The target was an acetyltransferase from Bacteroidota.

Target sequence: MKCGANTLITDSDWHLEDARTGKPQPIVIEDNVWLGVNVTVLKGVRIGANSVIGAHSLVVKDIPANVIAAGNPCKVIKAL

Starting nanobody (VHH), numbered sequentially along the chain: QVQLVESGGGLVQAGGSLRLSCAASGITDSIFEEGWYRQAPGKERELVAGITIGNGDKYYADSVKGRFTISRDNAKNTVYLQMNSLKPEDTAVYYCAAVAYEGGPRMYWGQGTQVTVSS

Here is the predicted structure of the unmutated complex.
């Protein structure tokens, strides 16, 4: 995993625990994932292997392996 | 294998405008993201604006939103930064950057162009 400056990865449920009924939902970042500058990854998200996340992305859903994804909210741009 | 050449920097009075250009050459068809960073003396380099090649999404630092506009001419492989309503705080060396997928992501940088905004 490689991260750009100011990238935030949060698996905290401190403010969400009171509104939730399940287990904590960790973030899973698989092998060889690249995160651009100022990426935010929300809890419960899995980012698949080899994927590239563009700068200023907000990752709110799972990202499949072997894609380039970007945006707020983050969406798949193309396959690798 | 990507070369980036910036132009358009200079001295301008506060409230004025400048347009920066960044021409990309070499093996450019794997570039998926381009952007502008800046570094003032004594400060860390910061992202100013970026553009995603595939879908054209643009993003801006809060400090420049509403004043700066990034755009790209795909035929010329050139990205632009239109800087309006310039403030002395915008004084910095501005760097073009590109991210290409070449068996993995790789970041390329230009040599930088000085922007000086006088009060």

All structures and outcomes described here come from computation, and none from a binding experiment.

The first candidate carried Y101S in the nanobody's CDR3, and its predicted binding was weaker than that of the starting design. The tyrosine had rested against target V52 and L80, both hydrophobic. With serine, the complex could not be modelled with confidence, so no new contacts could be assigned. A small polar side chain probably offered too little nonpolar surface for this patch. The starting design remained the incumbent, the best design so far.

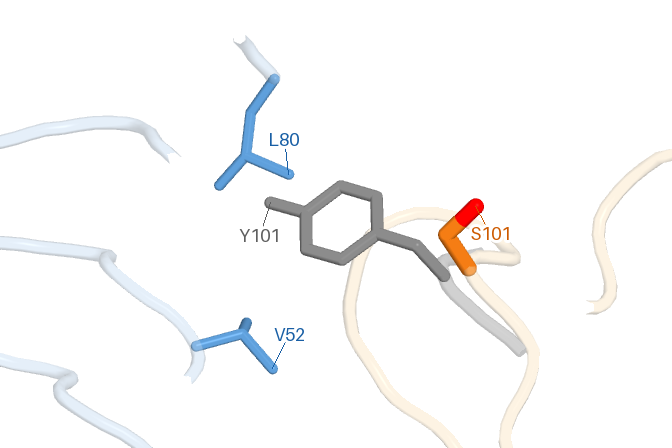
Y101S near target V52 and L80, with the variant laid onto the earlier design's pose, the old side chain in gray, the new one in orange and target residues in blue. Dashes in these pictures mark polar contacts in a single prediction; the text goes by what most predictions agree on, which may be fewer bonds.

E33S, in CDR1, was predicted to impair binding. Binder E33 had lain against target A55 and formed a hydrogen bond to its backbone, whereas the serine variant had no reliable placement on the target. Serine can also form hydrogen bonds, but it is much shorter and may have been unable to span the distance. The glutamate stayed.

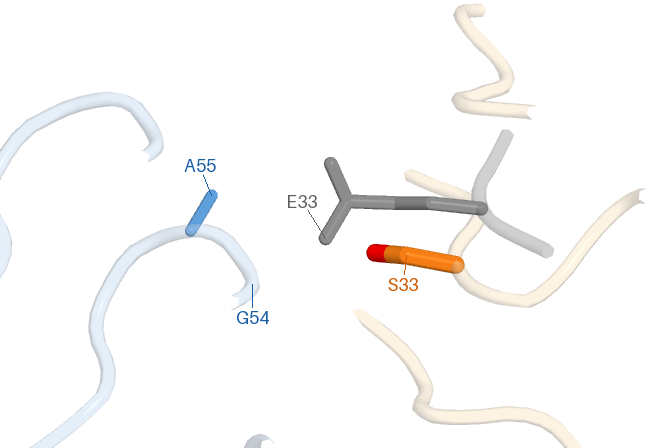
E33S beside target G54 and A55.

The combination E33D/V99T/P105I was predicted to be deleterious. In the incumbent, binder E33 reached the backbone of target A55, while in CDR3, V99 touched target W34 and P105 touched target W34 and V52. The candidate shortened the acid, put a hydroxyl group beside the tryptophan and removed the proline's constraint on the loop. Its binding geometry was uncertain, and the loss could not be traced to any one substitution. None was kept.

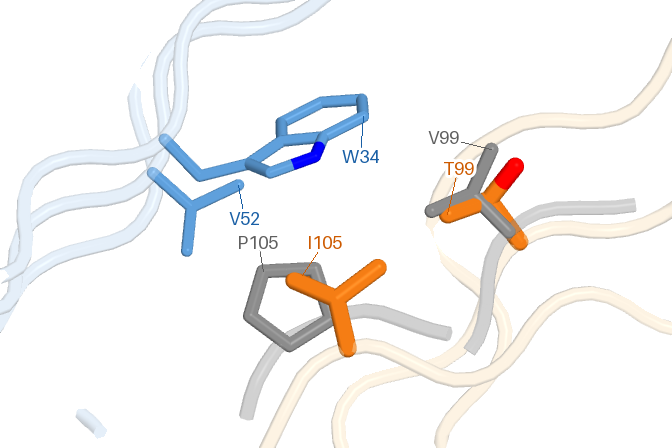
P105I and V99T with target W34 and V52.

Predicted binding was weaker for T52L/V99I/Y101D. Binder T52, in CDR2, had only grazed target A70 and I77, while V99 met target W34 and Y101 met target V52 and L80. No dependable model of the new complex emerged. Placing a charged aspartate against hydrophobic residues was a plausible cause, since burying a charge costs its hydration, but the other substitutions may also have contributed. The incumbent was unchanged.

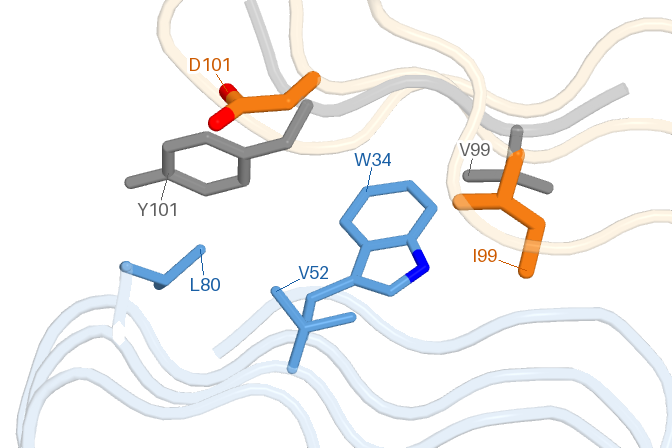
Y101D and V99I with target W34, V52 and L80.

Y59H, in CDR2, was predicted to be neutral. Histidine lay against target A55 and H56 just as tyrosine had, and binder E33 gained a contact with target G54. One flat aromatic ring could apparently stand in for another here. With no clear advantage, the substitution was not carried forward.

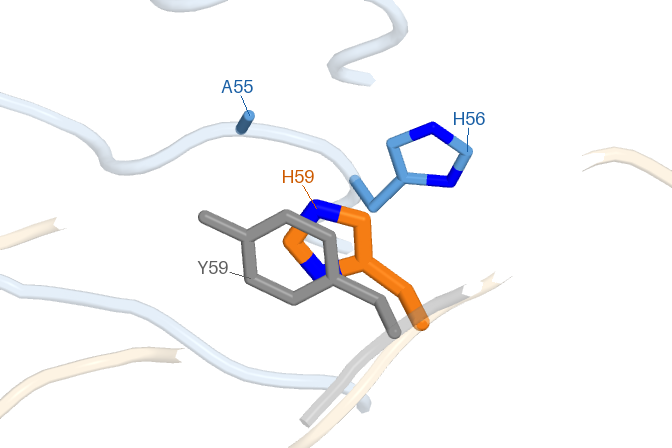
Y59H next to target A55 and H56.

Y101V was expected to enhance affinity. Where tyrosine had contacted target V52 and L80, valine contacted target I68 and L80. Elsewhere, binder F32 and E33 both gained contact with target G54, although framework residue L47 lost touch with target H56. Unlike serine, valine kept the position hydrophobic, and its smaller bulk may have let CDR1 settle closer to the target. This candidate became the incumbent.

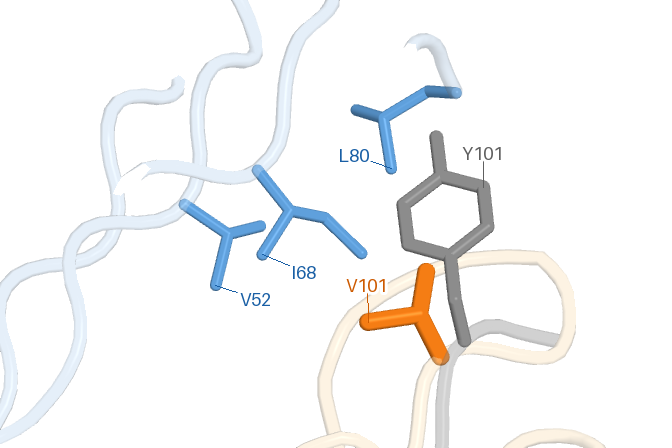
Y101V among target V52, I68 and L80.

On this background, Y59Q was predicted to impair binding severely. The tyrosine ring had covered target A55 and H56, and with glutamine in its place the nanobody could not be positioned with confidence. Because histidine had been tolerated earlier, the result suggested that the interface at this stage depended on a ring at position 59, which a flexible amide could not replace. The substitution was rejected.

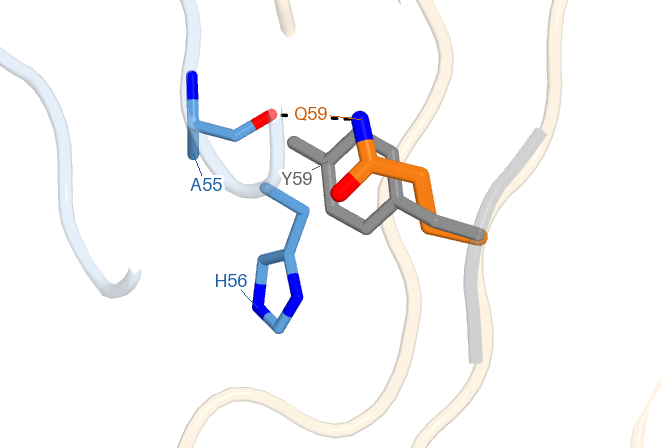
Y59Q alongside target A55 and H56.

T52I/K58R/Y59Q, all in CDR2, was predicted to improve binding. Binder I52 sat against target A70 and I77, which threonine had only brushed. Neither lysine nor arginine at position 58 made a lasting contact, and Q59 touched target A55 and H56 only lightly. Beyond the substituted positions, framework residue Y37 gained a hydrogen bond to target H56, binder L47 returned to that histidine, and binder V101 gained contact with target V52.

The same Y59Q that had been so costly alone was thus acceptable in this company. Better hydrophobic contact at position 52 and the framework's new hold on target H56 may have made the ring dispensable, although this candidate could not apportion the gain. All three substitutions passed into the new incumbent.

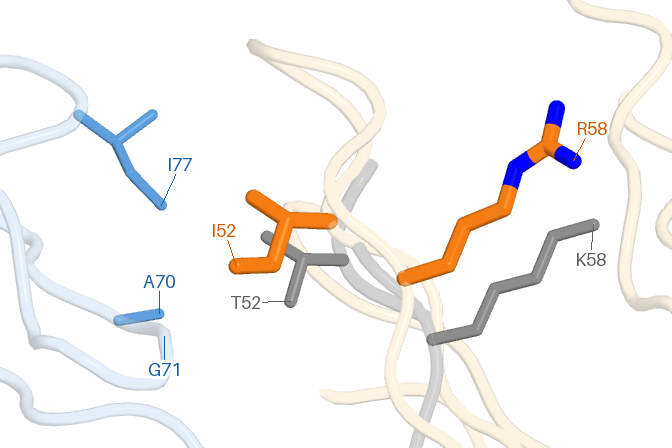
T52I and K58R with target A70, G71 and I77.

With E33Q, predicted binding was much stronger. Glutamine kept the glutamate's contacts with target G54 and A55, including the hydrogen bond to the A55 backbone, and binder Y37 now lay against target H56 as well as hydrogen bonding to it. These modest changes did not by themselves explain so large a gain. A likely reason was that glutamine preserved the reach that serine had lacked while removing a charge from a spot with no evident counter-charge. A neutral amide is cheaper to bury than a carboxylate, and it can both donate and accept hydrogen bonds. The candidate took over as incumbent.

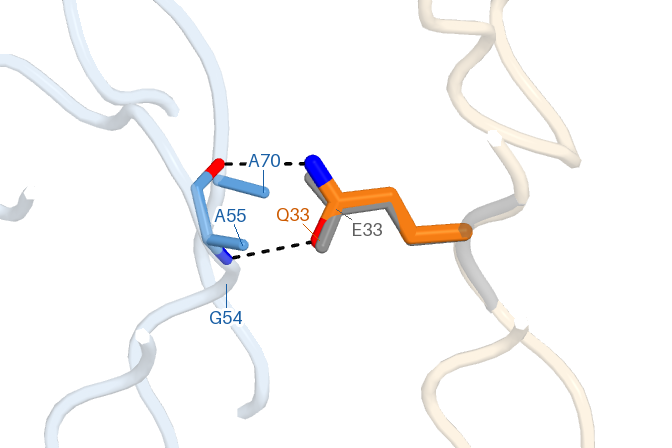
E33Q with target G54, A55 and A70.

G104R, in CDR3, left predicted binding essentially unchanged. The glycine had made no persistent contact with the target, and the arginine only brought its positive charge into the vicinity of target K2. That pairing offered no attraction, and any repulsion appeared to matter little, perhaps because the side chain remained in solvent. Glycine was retained.

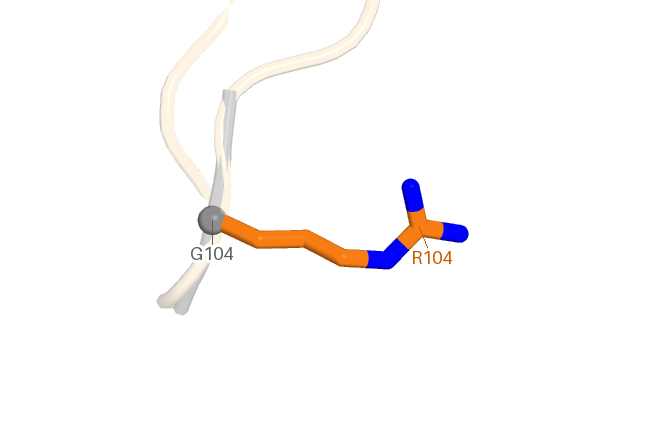
G104R, with no target residue close enough to be drawn.

D57I, in CDR2, was expected to reduce affinity. In the incumbent, binder D57 formed a salt bridge with target K75, whereas isoleucine found no stable partner. Losing the charge pair with nothing in exchange was the simplest explanation. Unlike position 33, this position had a use for its negative charge, and the aspartate was kept.

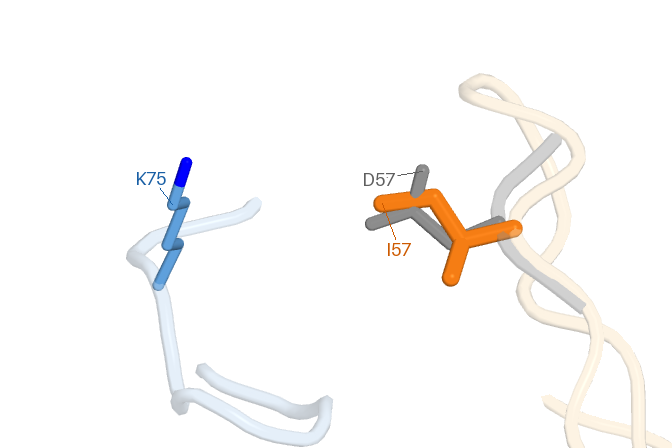
D57I near target K75.

The candidate bearing I52N/D57G/Q59L had much weaker predicted binding. It replaced the isoleucine that met target A70 and I77 with a polar residue, removed the aspartate that paired with target K75, and changed the glutamine at the edge of target A55 and H56. The resulting model was too uncertain to read contacts from. Giving up both a hydrophobic contact and a salt bridge could account for the decline, but the individual effects were not separable. The incumbent stood.

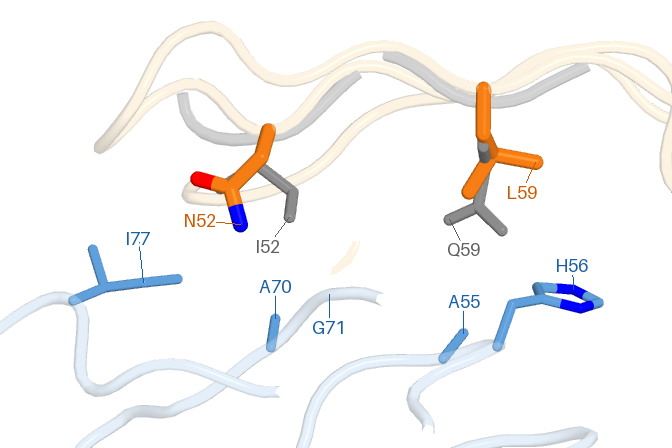
I52N and Q59L with target A55, H56, A70, G71 and I77, the variant laid onto the earlier design's pose.

The reversion I52T was predicted to be strongly deleterious. Threonine still reached target I77 but lost the contact with target A70. Both side chains branch at the beta carbon, but isoleucine is longer and wholly nonpolar, so it probably filled this site more completely. The comparison isolated position 52 and showed that the isoleucine mattered greatly in the incumbent, supporting the idea that it had contributed to the earlier gain from T52I/K58R/Y59Q. It was retained.

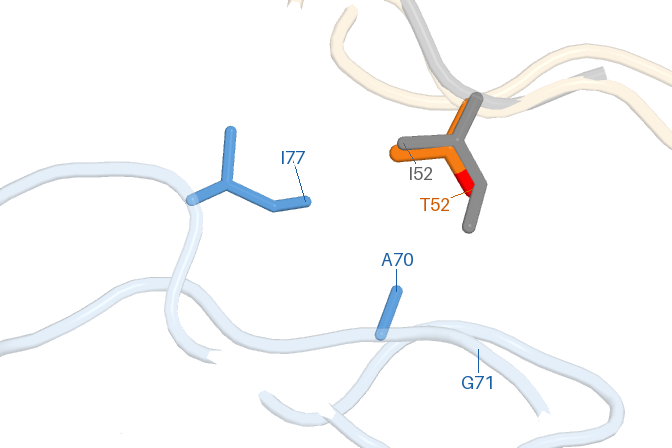
I52T beside target A70, G71 and I77.

F32I/D57E/V101Y was expected to reduce affinity sharply. In CDR1, binder F32 had spanned target V52, G54 and I68, of which isoleucine kept only I68. Binder E57 formed a hydrogen bond to the backbone of target N72 in place of the salt bridge to target K75, so conserving the charge had not conserved the interaction. Binder Y101 maintained the valine's contacts with target V52 and I68 and added L80. Any of these changes could have contributed to the loss, and none was adopted.

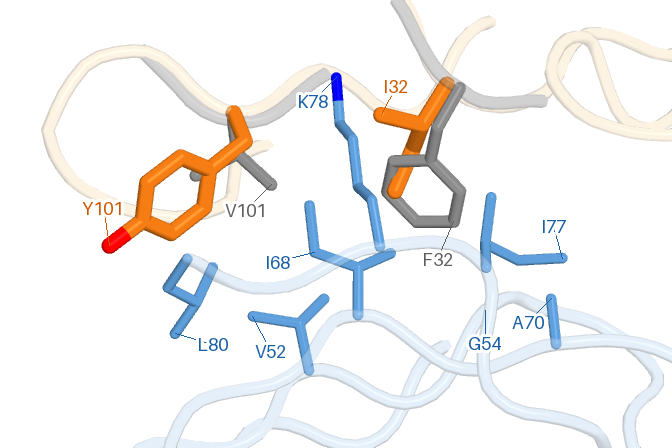
F32I and V101Y with target V52, G54, I68, A70, I77, K78 and L80.

I52W was predicted to impair binding greatly. The isoleucine had fitted against target A70 and I77, but no trustworthy arrangement was found for the tryptophan variant. The large, rigid indole was probably too bulky for the space. Taken with the threonine result, this suggested that the site required a particular size as well as hydrophobicity. Isoleucine stayed in place.

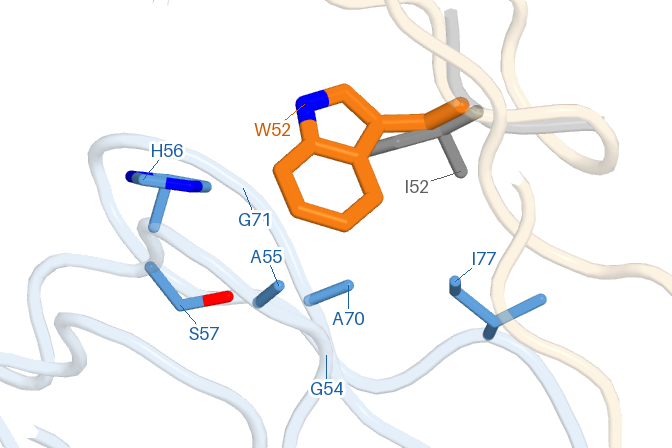
I52W amid target G54, A55, H56, S57, A70, G71 and I77.

For V101M, predicted binding was weaker. Methionine touched target V52 and I68, as valine did, so the contacts alone did not explain the difference. Its longer, more flexible chain may have paid a greater price to become ordered while reaching no new partner. The valine was kept.

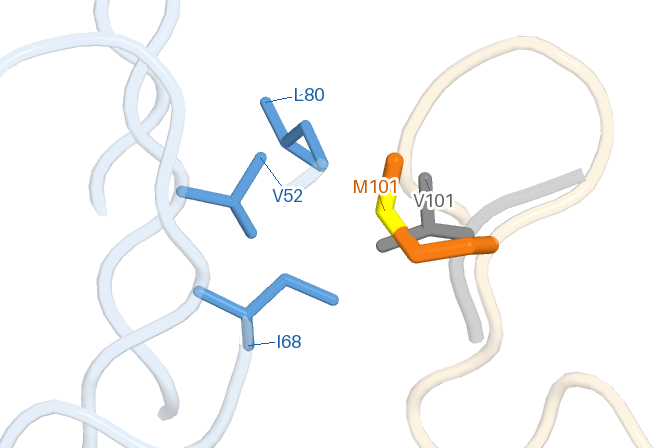
V101M with target V52, I68 and L80.

V101F was predicted to be highly deleterious. Phenylalanine preserved the contacts with target V52 and I68 and extended to target L80, so touching more of the target did not make a better design. As with the original tyrosine, the ring may have kept neighboring binder residues from seating well. Since phenylalanine lacks a hydroxyl group, bulk seemed a likelier drawback of these rings than polarity. The incumbent was again retained.

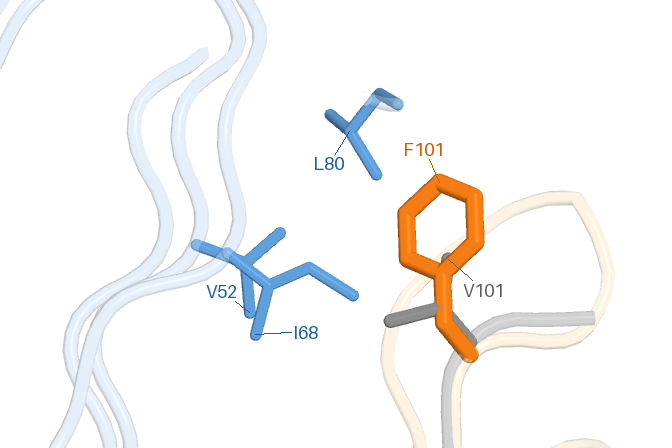
V101F with target V52, I68 and L80.

Q59I was expected to lower affinity. Glutamine had made glancing contact with target A55 and H56, and isoleucine kept only a faint contact with H56. So small a change explained little, though a branched aliphatic chain may have suited this edge of the interface less well than a flexible polar one. The substitution was discarded.

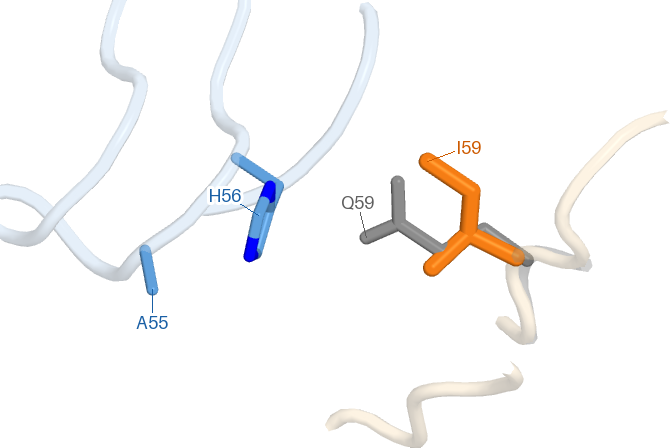
Q59I near target A55 and H56.

The best design overall was therefore the incumbent established by E33Q, which differed from the start by E33Q/T52I/K58R/Y59Q/Y101V. Its predicted binding was much stronger than that of the starting nanobody, and its interface was modelled with confidence.

Final sequence: QVQLVESGGGLVQAGGSLRLSCAASGITDSIFQEGWYRQAPGKERELVAGIIIGNGDRQYADSVKGRFTISRDNAKNTVYLQMNSLKPEDTAVYYCAAVAVEGGPRMYWGQGTQVTVSS

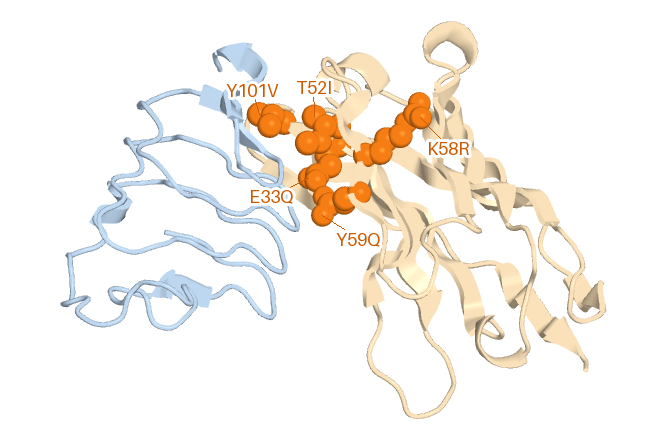
The whole final complex, with the target in pale blue, the binder in pale orange and the side chains that differ from the start as orange spheres.

The predictions favored a binder that covered this target's hydrophobic surface with side chains of well-matched size. The clearest preferences were for isoleucine at binder position 52, against target A70 and I77, and compact valine at position 101, against target V52 and I68. Binder F32 lay across target V52, G54 and I68, V99 and P105 met target W34, and M107 met target V37, although none of these binder residues was tested by a single substitution.

Among polar contacts, the predictions favored a long, neutral glutamine at binder position 33 for the backbone of target A55, and an aspartate at position 57 for target K75. Framework residues Y37 and L47 held target H56. The preference at binder position 59 depended on context: a ring was favored early, glutamine was acceptable alongside I52 and R58, and isoleucine was a poorer choice than glutamine. Arginine at position 104 added nothing. The changes to avoid, by these predictions, were a short side chain at 33, a small polar or very bulky one at 52, a polar, long or aromatic one at 101, and loss of the salt bridge at 57.